Target, the sulfur carrier subunit of a bacterial molybdopterin synthase: MDVLYFAWVRERIGLPKERIETTAATVAELVEELKAREERYEAAFADLSALRVAVDQELTDFDAPLAGVREVAFFPPMTGG

Starting binder, a nanobody (VHH): DVQLVESGGGLVQPGGSLRLSCVASGFTFSDSDMGWVRQAPGKGLEWVSYIYESGNTNYADSVEGRFAISRDNAKNTLYLQMNRLKPEDTAVYYCAKEYYEVEDGRLIYYPIAGQGTQVTVSS

Predicted starting complex, target first:
């Protein structure tokens, strides 16, 4: 699946998008997998209350299932103009 | 309205250099993260580099060490210095401002980009 990062999430991660092969069942499991990779991911995902997530462009919760999902996006609550 | 005007493209031999410019208007440039994206013939958009309001920069692995992004907030201008150019760098290069919003529970996102400037790297 593709994982997208916006605004300060992108700045901390260091790239706008990456393709991830994962066995994670939910967004929360994917986040834990990403956080285990490097310190920059851990820093970006340190406080999930500061983030929003969309699964296949649908705004959702971190417990959302990933089966059949093509895209997950992480972004701050404030939208860009 | 947001306007972005790229310039500085051209034909260059492998190993050569080019410097791209992008003049921005219609928004507060100094408050914005800016980037370069490119589109090679028959391919989709590929991210090249971002420069953030903070001054931090990111680069795609394919250009890191060869390209340098910079900005001049006083002139509302974004730059991309491209060194050691390769044939695979051939593309239309776009200056971009990221746009995203949530509308009716959906994330809508796209780059706001200019018309682009052609870079061709060929013998």
């Amino acid at each position: 699946m593709d994982v997208l990062y916006f605004a300060w999430v992108r700045e901390r991660i260091g790239l706008p998008k990456e393709r991830i092969e994962t066995t994670a069942a939910t967004v929360a499991e994917l986040v834990e997998e990403l956080k285990a990779r490097e310190e920059r991911y851990e820093a970006a995902f340190a406080d999930l209350s500061a983030l929003r997530v969309a699964v296949d462009q649908e705004l959702t919760d971190f417990d959302a299932p990933l089966a059949g999902v093509r895209e997950v996006a992480f972004f701050p609550p404030m939208t860009g103009g | 309205d947001v306007q972005l005007v790229e310039s500085g493209g051209g034909l260059v031999q492998p190993g050569g250099s080019l410097r791209l410019s992008c003049v921005a208007s219609g928004f507060t440039f100094s408050d914005s993260d800016m980037g370069w994206v490119r589109q090679a013939p028959g391919k989709g958009l590929e991210w090249v580099s971002y420069i953030y309001e903070s001054g931090n920069t990111n680069y795609a692995d394919s250009v890191e060490g060869r390209f340098a992004i910079s900005r001049d907030n006083a002139k509302n201008t974004l730059y991309l210095q491209m060194n050691r150019l390769k044939p695979e760098d051939t593309a239309v290069y776009y200056c971009a401002k990221e746009y995203y919003e949530v509308e009716d529970g959906r994330l809508i996102y796209y780059p706001i980009a200019g018309q682009g400037t052609q870079v061709t790297v060929s013998s």

The site spans a largely hydrophobic strand surface of the target (Leu4, Phe6, Ala54, Phe75), bordered by Glu71 and the loop residues Gln57, Leu59 and Met78, and a helix that presents Arg10 and Glu11. The binder's long CDR3 loop covers the strands, while its CDR2 region faces the helix. Residues are numbered sequentially along each chain, not by an antibody scheme.

All structures and binding outcomes described here are computed, not measured. Each mutant is built on and compared with the baseline, the best design up to that point, and its mutations are dropped unless it becomes the new baseline.

Mutation of Tyr99 to Asn comes out behind in the prediction. Neither residue makes a lasting contact with the target, so any effect is presumably indirect. The hydrogen bond to target Arg10 passes from binder Tyr52 to Tyr50, and binder Tyr100 loses its hydrogen bond to the target's Met78 backbone and its contact with Thr79.

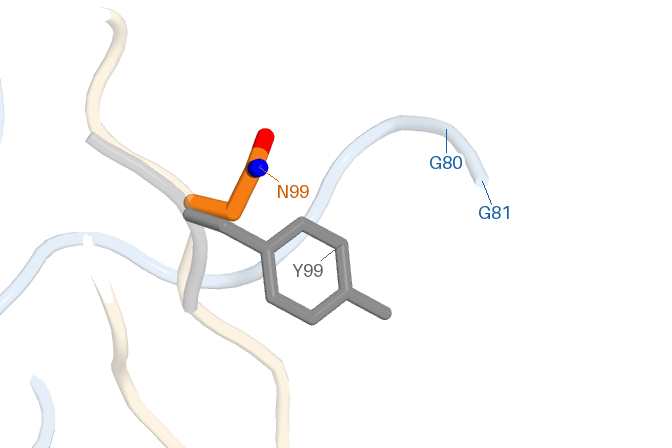
Tyr99 to Asn, with the old side chain in gray, the new one in orange, and target Gly80 and Gly81 in blue. Only one of the repeated predictions is pictured each time, with dashes for its possible hydrogen bonds; only those that persist from model to model count as bonds in the text.

The double mutant Tyr100 to Lys and Gly105 to Lys is far inferior by the score, and cannot be placed reliably on the target. In the baseline, Tyr100 lies against target Phe6, Ala7, Phe75 and Met78, and Gly105 forms a main-chain hydrogen bond with target Leu59. A charge may be unwelcome in that nonpolar patch, or a side chain may distort the loop at 105; this mutant does not separate the two.

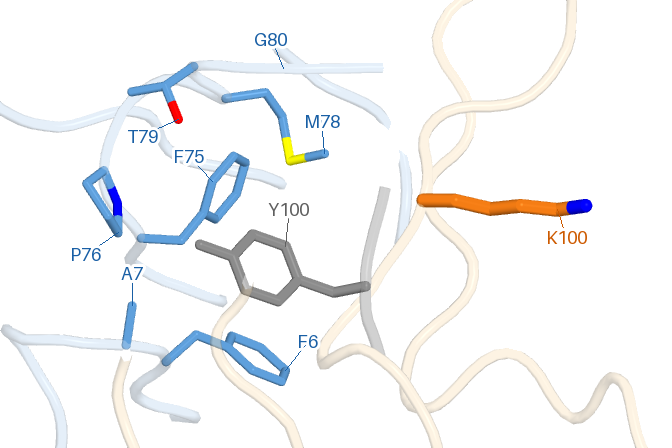
Tyr100 to Lys, shown with target residues including Phe6, Ala7, Phe75 and Met78.

Changing Tyr50 to Glu puts the design ahead in the prediction, and this mutant becomes the baseline. Packing against target Arg10 and Pro16 gives way to a salt bridge with Arg10, and binder Asn58 gains a hydrogen bond to the backbone of target Glu11. Charge pairing is the likely benefit. The Tyr52 and Tyr100 contacts lost in the Asn99 mutant are lost here too, so they are a weak explanation for that earlier result.

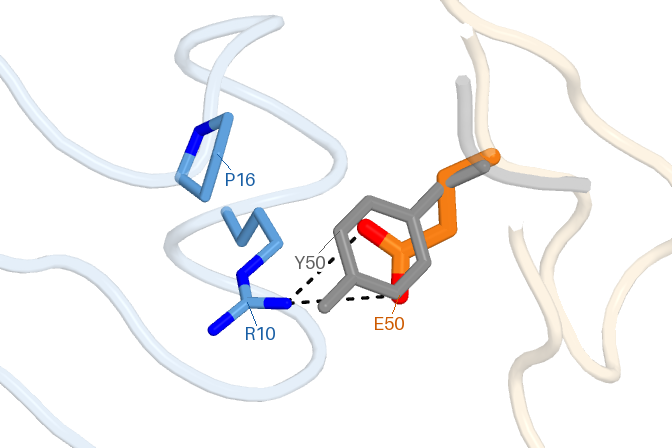
Tyr50 to Glu, beside target Arg10 and Pro16.

With Glu50 to Gln and Glu98 to Gln, the design is inferior by the score. Both glutamates form salt bridges with target Arg10, whereas Gln50 only hydrogen-bonds to it and Gln98 rests against it and target Phe6. The new hydrogen bond from binder Asn58 also disappears. Because glutamine keeps roughly the shape of glutamate without its charge, the result suggests that Arg10 prefers acidic partners, although the share of each position is unknown.

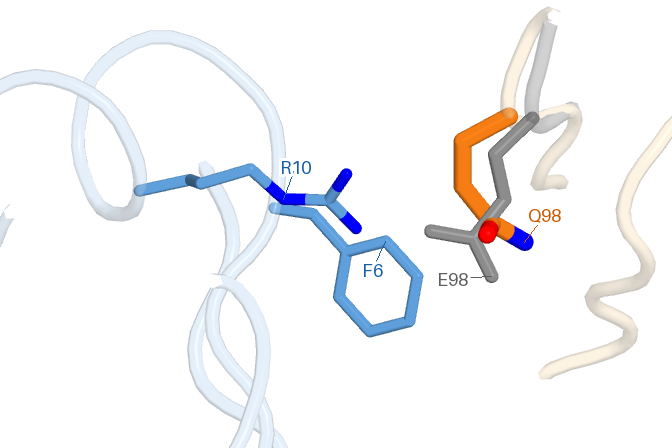
Glu98 to Gln, with target Phe6 and Arg10.

Tyr100 to Phe together with Arg106 to Ser comes out far behind in the prediction, with no dependable binding mode. The first mutation removes only a hydroxyl from the ring that meets target Phe6 and Phe75. The second removes a charged side chain that merely grazes target Gln57. Neither set of contacts accounts for so large a drop.

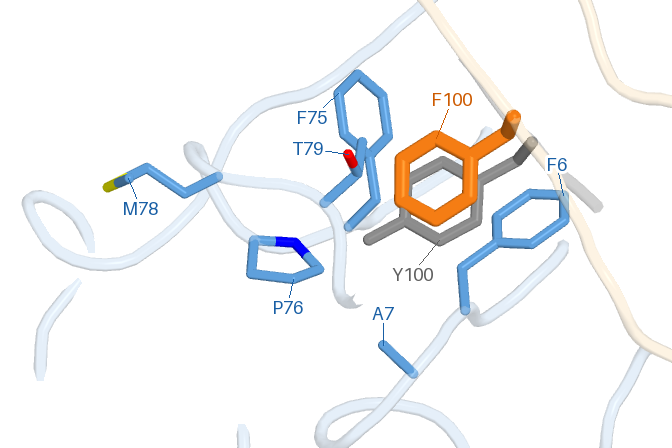
Tyr100 to Phe in the double mutant, near target Phe6, Phe75, Met78 and Thr79.

Tyr100 to Phe alone is about level with the baseline. The ring still meets target Phe6, Ala7, Phe75 and Met78, so the hydroxyl appears dispensable. This implicates Arg106 to Ser, alone or in combination, in the preceding loss, perhaps through an effect on loop shape or charge.

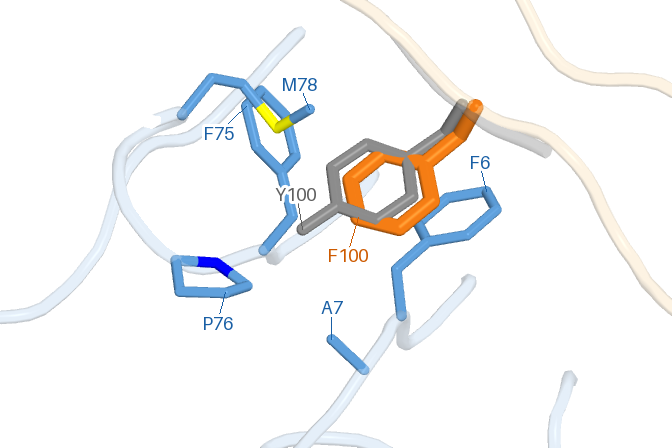
Tyr100 to Phe, among target Phe6, Ala7, Phe75, Pro76 and Met78.

The mutation Tyr109 to Phe leaves the design far inferior by the score. Tyr109 lies across target Leu4, Phe6 and Gln57 and hydrogen-bonds to target Glu71, while the mutant has no well-defined position on the target. Only the hydroxyl is removed, so its bond to the carboxylate probably helps anchor this edge of the interface.

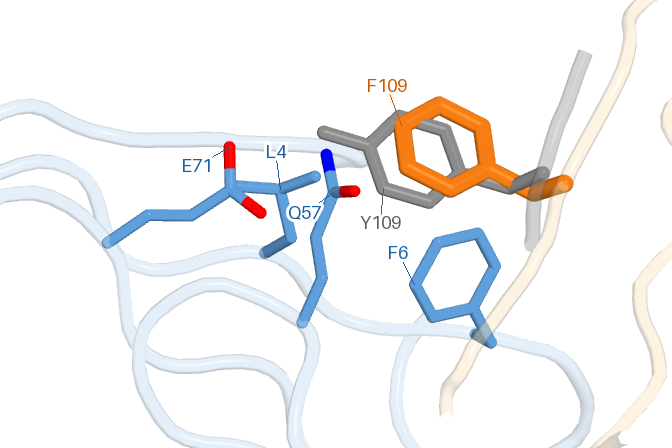
Tyr109 to Phe, with target Leu4, Phe6, Gln57 and Glu71.

Combining Tyr52 to Val with Gly105 to Ile puts the mutant far behind in the prediction and leaves its placement uncertain. Valine may be too short to replace the ring against target Arg10 and Glu11. Branched isoleucine may also strain the backbone where glycine bonds to target Leu59, and either mutation could be responsible.

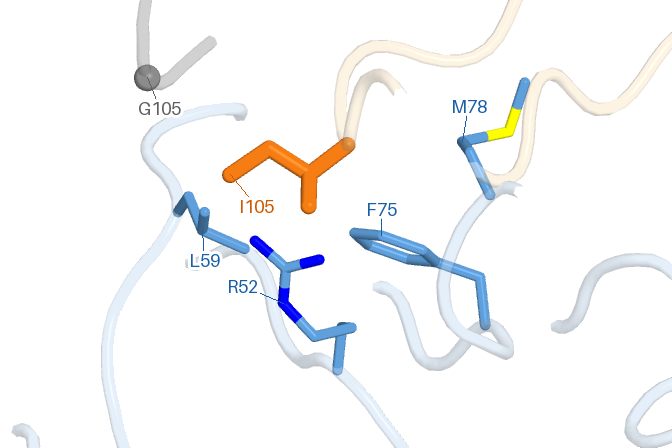
Gly105 to Ile, overlaid on the baseline pose, with target Arg52, Leu59, Phe75 and Met78.

The single mutant Tyr52 to Asn is far inferior by the score, and no convincing complex emerges. A small amide probably cannot reproduce the broad surface that tyrosine lays against target Arg10 and Glu11. Charged side chains have nonpolar stems, and an aromatic ring can suit them better than a short polar group.

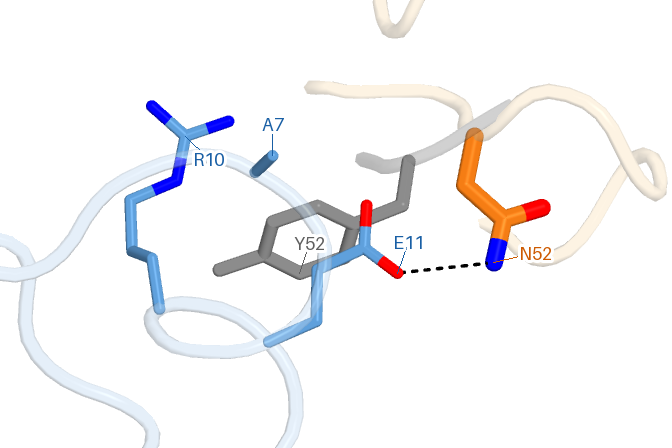
Tyr52 to Asn, near target Ala7, Arg10 and Glu11.

Asn58 to His comes out behind in the prediction. Histidine keeps the hydrogen bond to the backbone of target Glu11 and the contact with target Gly14, and adds packing against Glu11. The contacts therefore do not explain the decline.

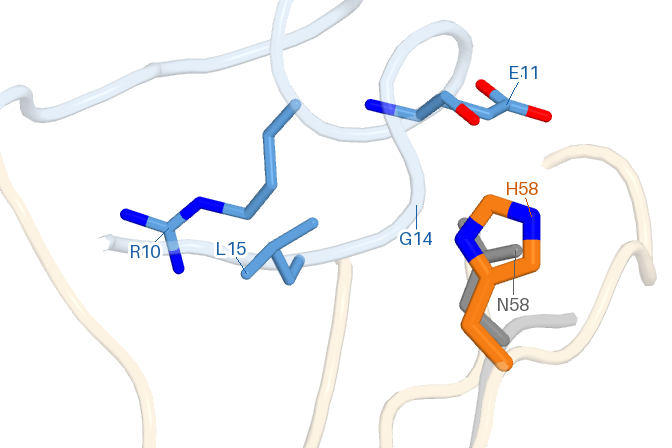
Asn58 to His, with target Arg10, Glu11, Gly14 and Leu15.

A mutant carrying Tyr52 to Lys and Ser54 to Ile is far inferior by the score. Its bound arrangement is unresolved, but in the baseline geometry lysine would bring a positive charge near target Arg10, and isoleucine could not make the serine's hydrogen bond to target Glu11. Both may contribute, as may the loss of the ring at 52.

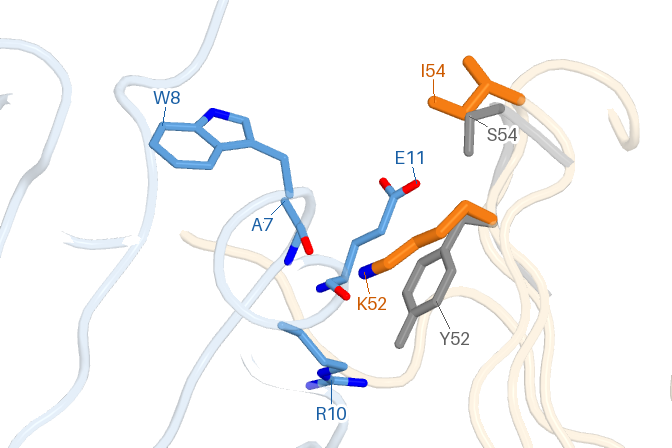
Tyr52 to Lys and Ser54 to Ile, overlaid on the baseline pose, with target Ala7, Trp8, Arg10 and Glu11.

Pairing Asn56 to Ser with Tyr100 to Phe leaves the prediction essentially unchanged. Ser56 retains the hydrogen bond to target Glu11 without the asparagine's packing, and Phe100 keeps the ring's contacts while also reaching target Pro76. A smaller hydrogen-bonding residue thus seems adequate at 56, at least in this pairing.

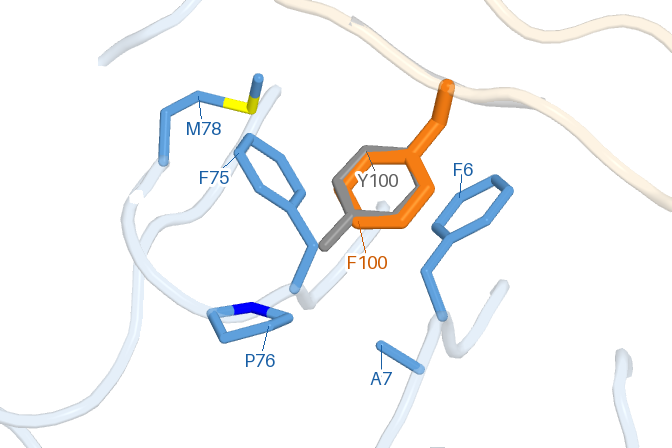
Tyr100 to Phe in the Ser56 mutant, with target Phe6, Ala7, Phe75, Pro76 and Met78.

Tyr100 to Leu with Leu107 to Glu falls far behind in the prediction, and the binder finds no reliable position. Baseline Leu107 sits against target Ala54, Gln57 and Phe75, with its backbone hydrogen-bonded to Gln57. Burying a carboxylate there is likely to be costly, but the simultaneous loss of the ring at 100 prevents a clear assignment.

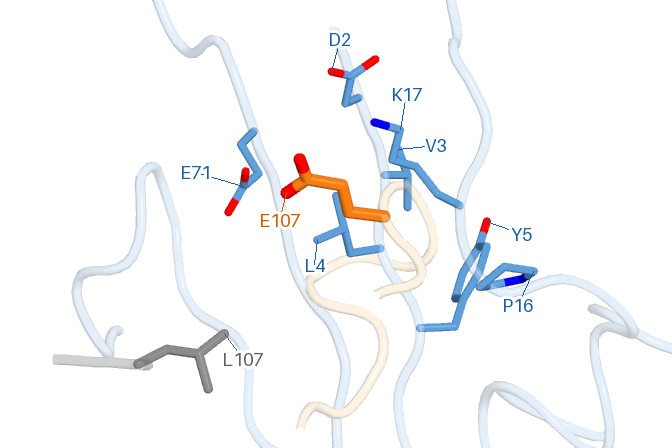
Leu107 to Glu, overlaid on the baseline pose, with target residues including Leu4, Tyr5, Pro16 and Glu71.

The mutations Ser54 to Tyr and Leu107 to Ser together are far inferior by the score. The modelled complex is too uncertain to show new contacts. Tyrosine may be too bulky where binder Ser54 bonds to target Glu11, and serine at 107 offers little nonpolar surface to target Ala54 and Phe75.

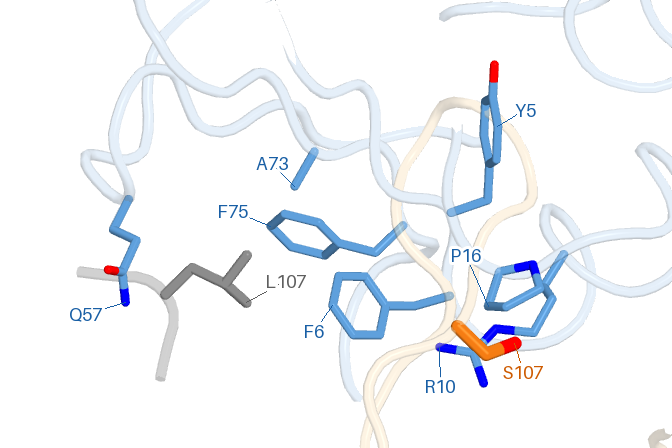
Leu107 to Ser, overlaid on the baseline pose, with target residues including Phe6, Gln57, Ala73 and Phe75.

Mutating Leu107 to Phe sends the design far behind in the prediction. The ring keeps the leucine's packing partners and adds target Phe6 and Ala73. Main-chain pairing with target Gln57 persists, but the hydrogen bond from the binder backbone to the Gln57 side chain is lost. The larger residue may seat the loop less well, despite touching more of the target.

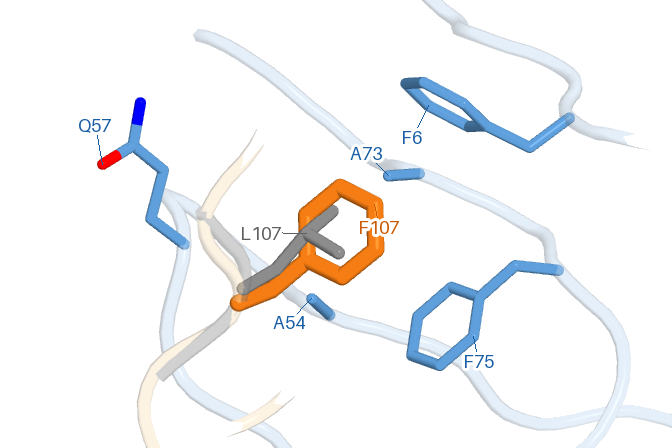
Leu107 to Phe, among target Phe6, Ala54, Gln57, Ala73 and Phe75.

Tyr109 to Arg is inferior by the score. Arginine still contacts target Leu4 and Phe6 and forms a salt bridge with Glu71, but no longer rests on Gln57. Binder Leu107 loses its bond to the Gln57 side chain, and binder Tyr100 trades contact with target Ala7 for a hydrogen bond to the Pro76 backbone. The penalty is smaller than with Phe109, consistent with target Glu71 needing a polar partner.

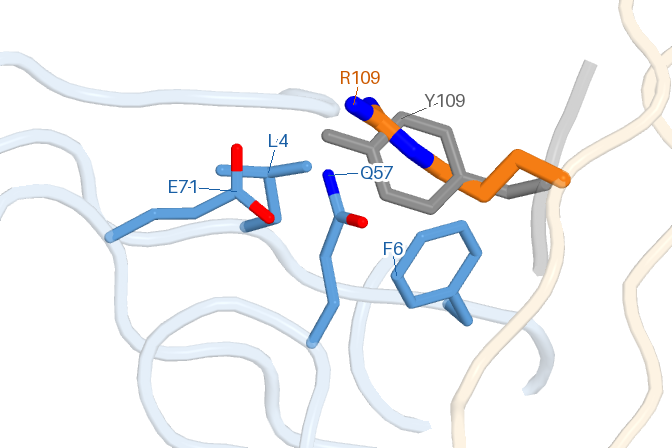
Tyr109 to Arg, with target Leu4, Phe6, Gln57 and Glu71.

The double mutant Tyr100 to Trp and Glu101 to Asn comes out ahead in the prediction and becomes the baseline. Trp100 covers target Phe6, Ala7, Phe75 and Met78 and extends to Pro76, while residue 101 only brushes Met78 before and after. A larger ring filling the hydrophobic patch is a plausible cause. However, Phe100 also reaches Pro76 in the Ser56 mutant without a gain, and removing the charge at 101 may matter.

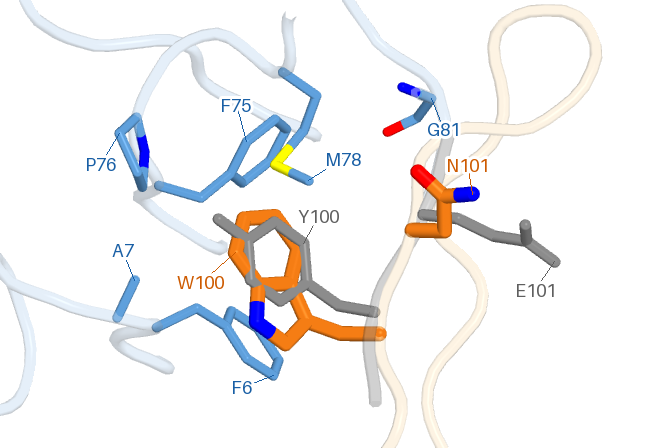
Tyr100 to Trp and Glu101 to Asn, with target residues including Phe6, Phe75, Pro76 and Met78.

With Gly105 to Asn, the design is far inferior by the score. The main-chain hydrogen bond to target Leu59 disappears, asparagine finds no stable partner, and the binder shifts. Packing is also lost between binder Asn56 and target Glu11, and between binder Trp100 and target Met78. Glycine may permit a loop conformation that other residues disfavor, which would also fit the mutants containing Lys105 and Ile105.

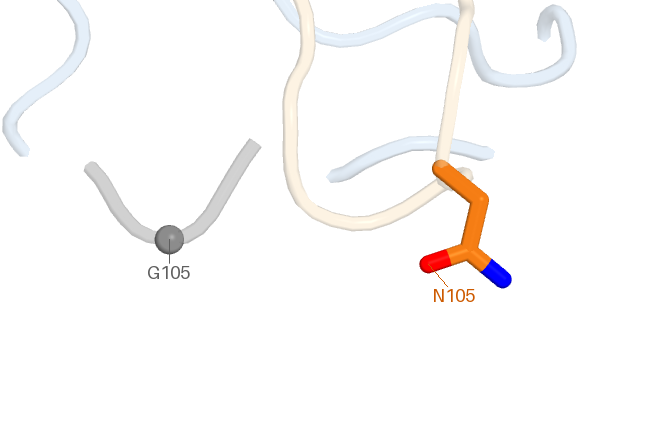
Gly105 to Asn, with the baseline binder overlaid on the mutant's pose.

The best design carries Tyr50 to Glu, Tyr100 to Trp and Glu101 to Asn. It is superior to the starting nanobody by the score, and its interface is predicted with confidence.

Final binder: DVQLVESGGGLVQPGGSLRLSCVASGFTFSDSDMGWVRQAPGKGLEWVSEIYESGNTNYADSVEGRFAISRDNAKNTLYLQMNRLKPEDTAVYYCAKEYWNVEDGRLIYYPIAGQGTQVTVSS

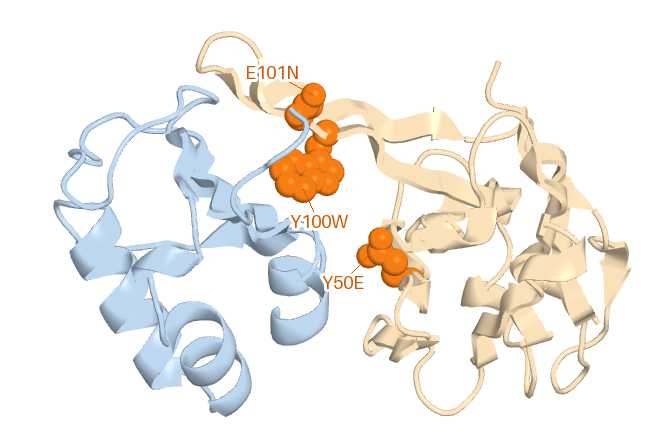
The final complex, with the target in pale blue, the binder in pale orange and the mutated side chains as orange spheres.

At the target helix, the predictions favor acidic binder residues at 50 and 98 around target Arg10, with binder Tyr52 lying over Arg10 and Glu11. The favored designs meet target Glu11 with small hydrogen-bonding residues at binder positions 54 and 56, and with Asn rather than His at 58. Over the target's hydrophobic surface, they have an aromatic residue at binder position 100, where Tyr and Phe are comparable and Trp, accompanied by Asn101, does best. The rest of that loop is best served by Gly105 for main-chain pairing with target Leu59, Leu107 against target Gln57 and Phe75, and Tyr109 with its hydroxyl directed at target Glu71.

The predictions argue against neutralizing both acidic partners of target Arg10. In the binder they also disfavor removing the ring at 52, adding a side chain at 105, enlarging Leu107 to Phe or removing the Tyr109 hydroxyl. Nonaromatic residues at 100, polar residues at 107 and Ser in place of Arg106 also appear unfavorable, although that evidence comes only from double mutants.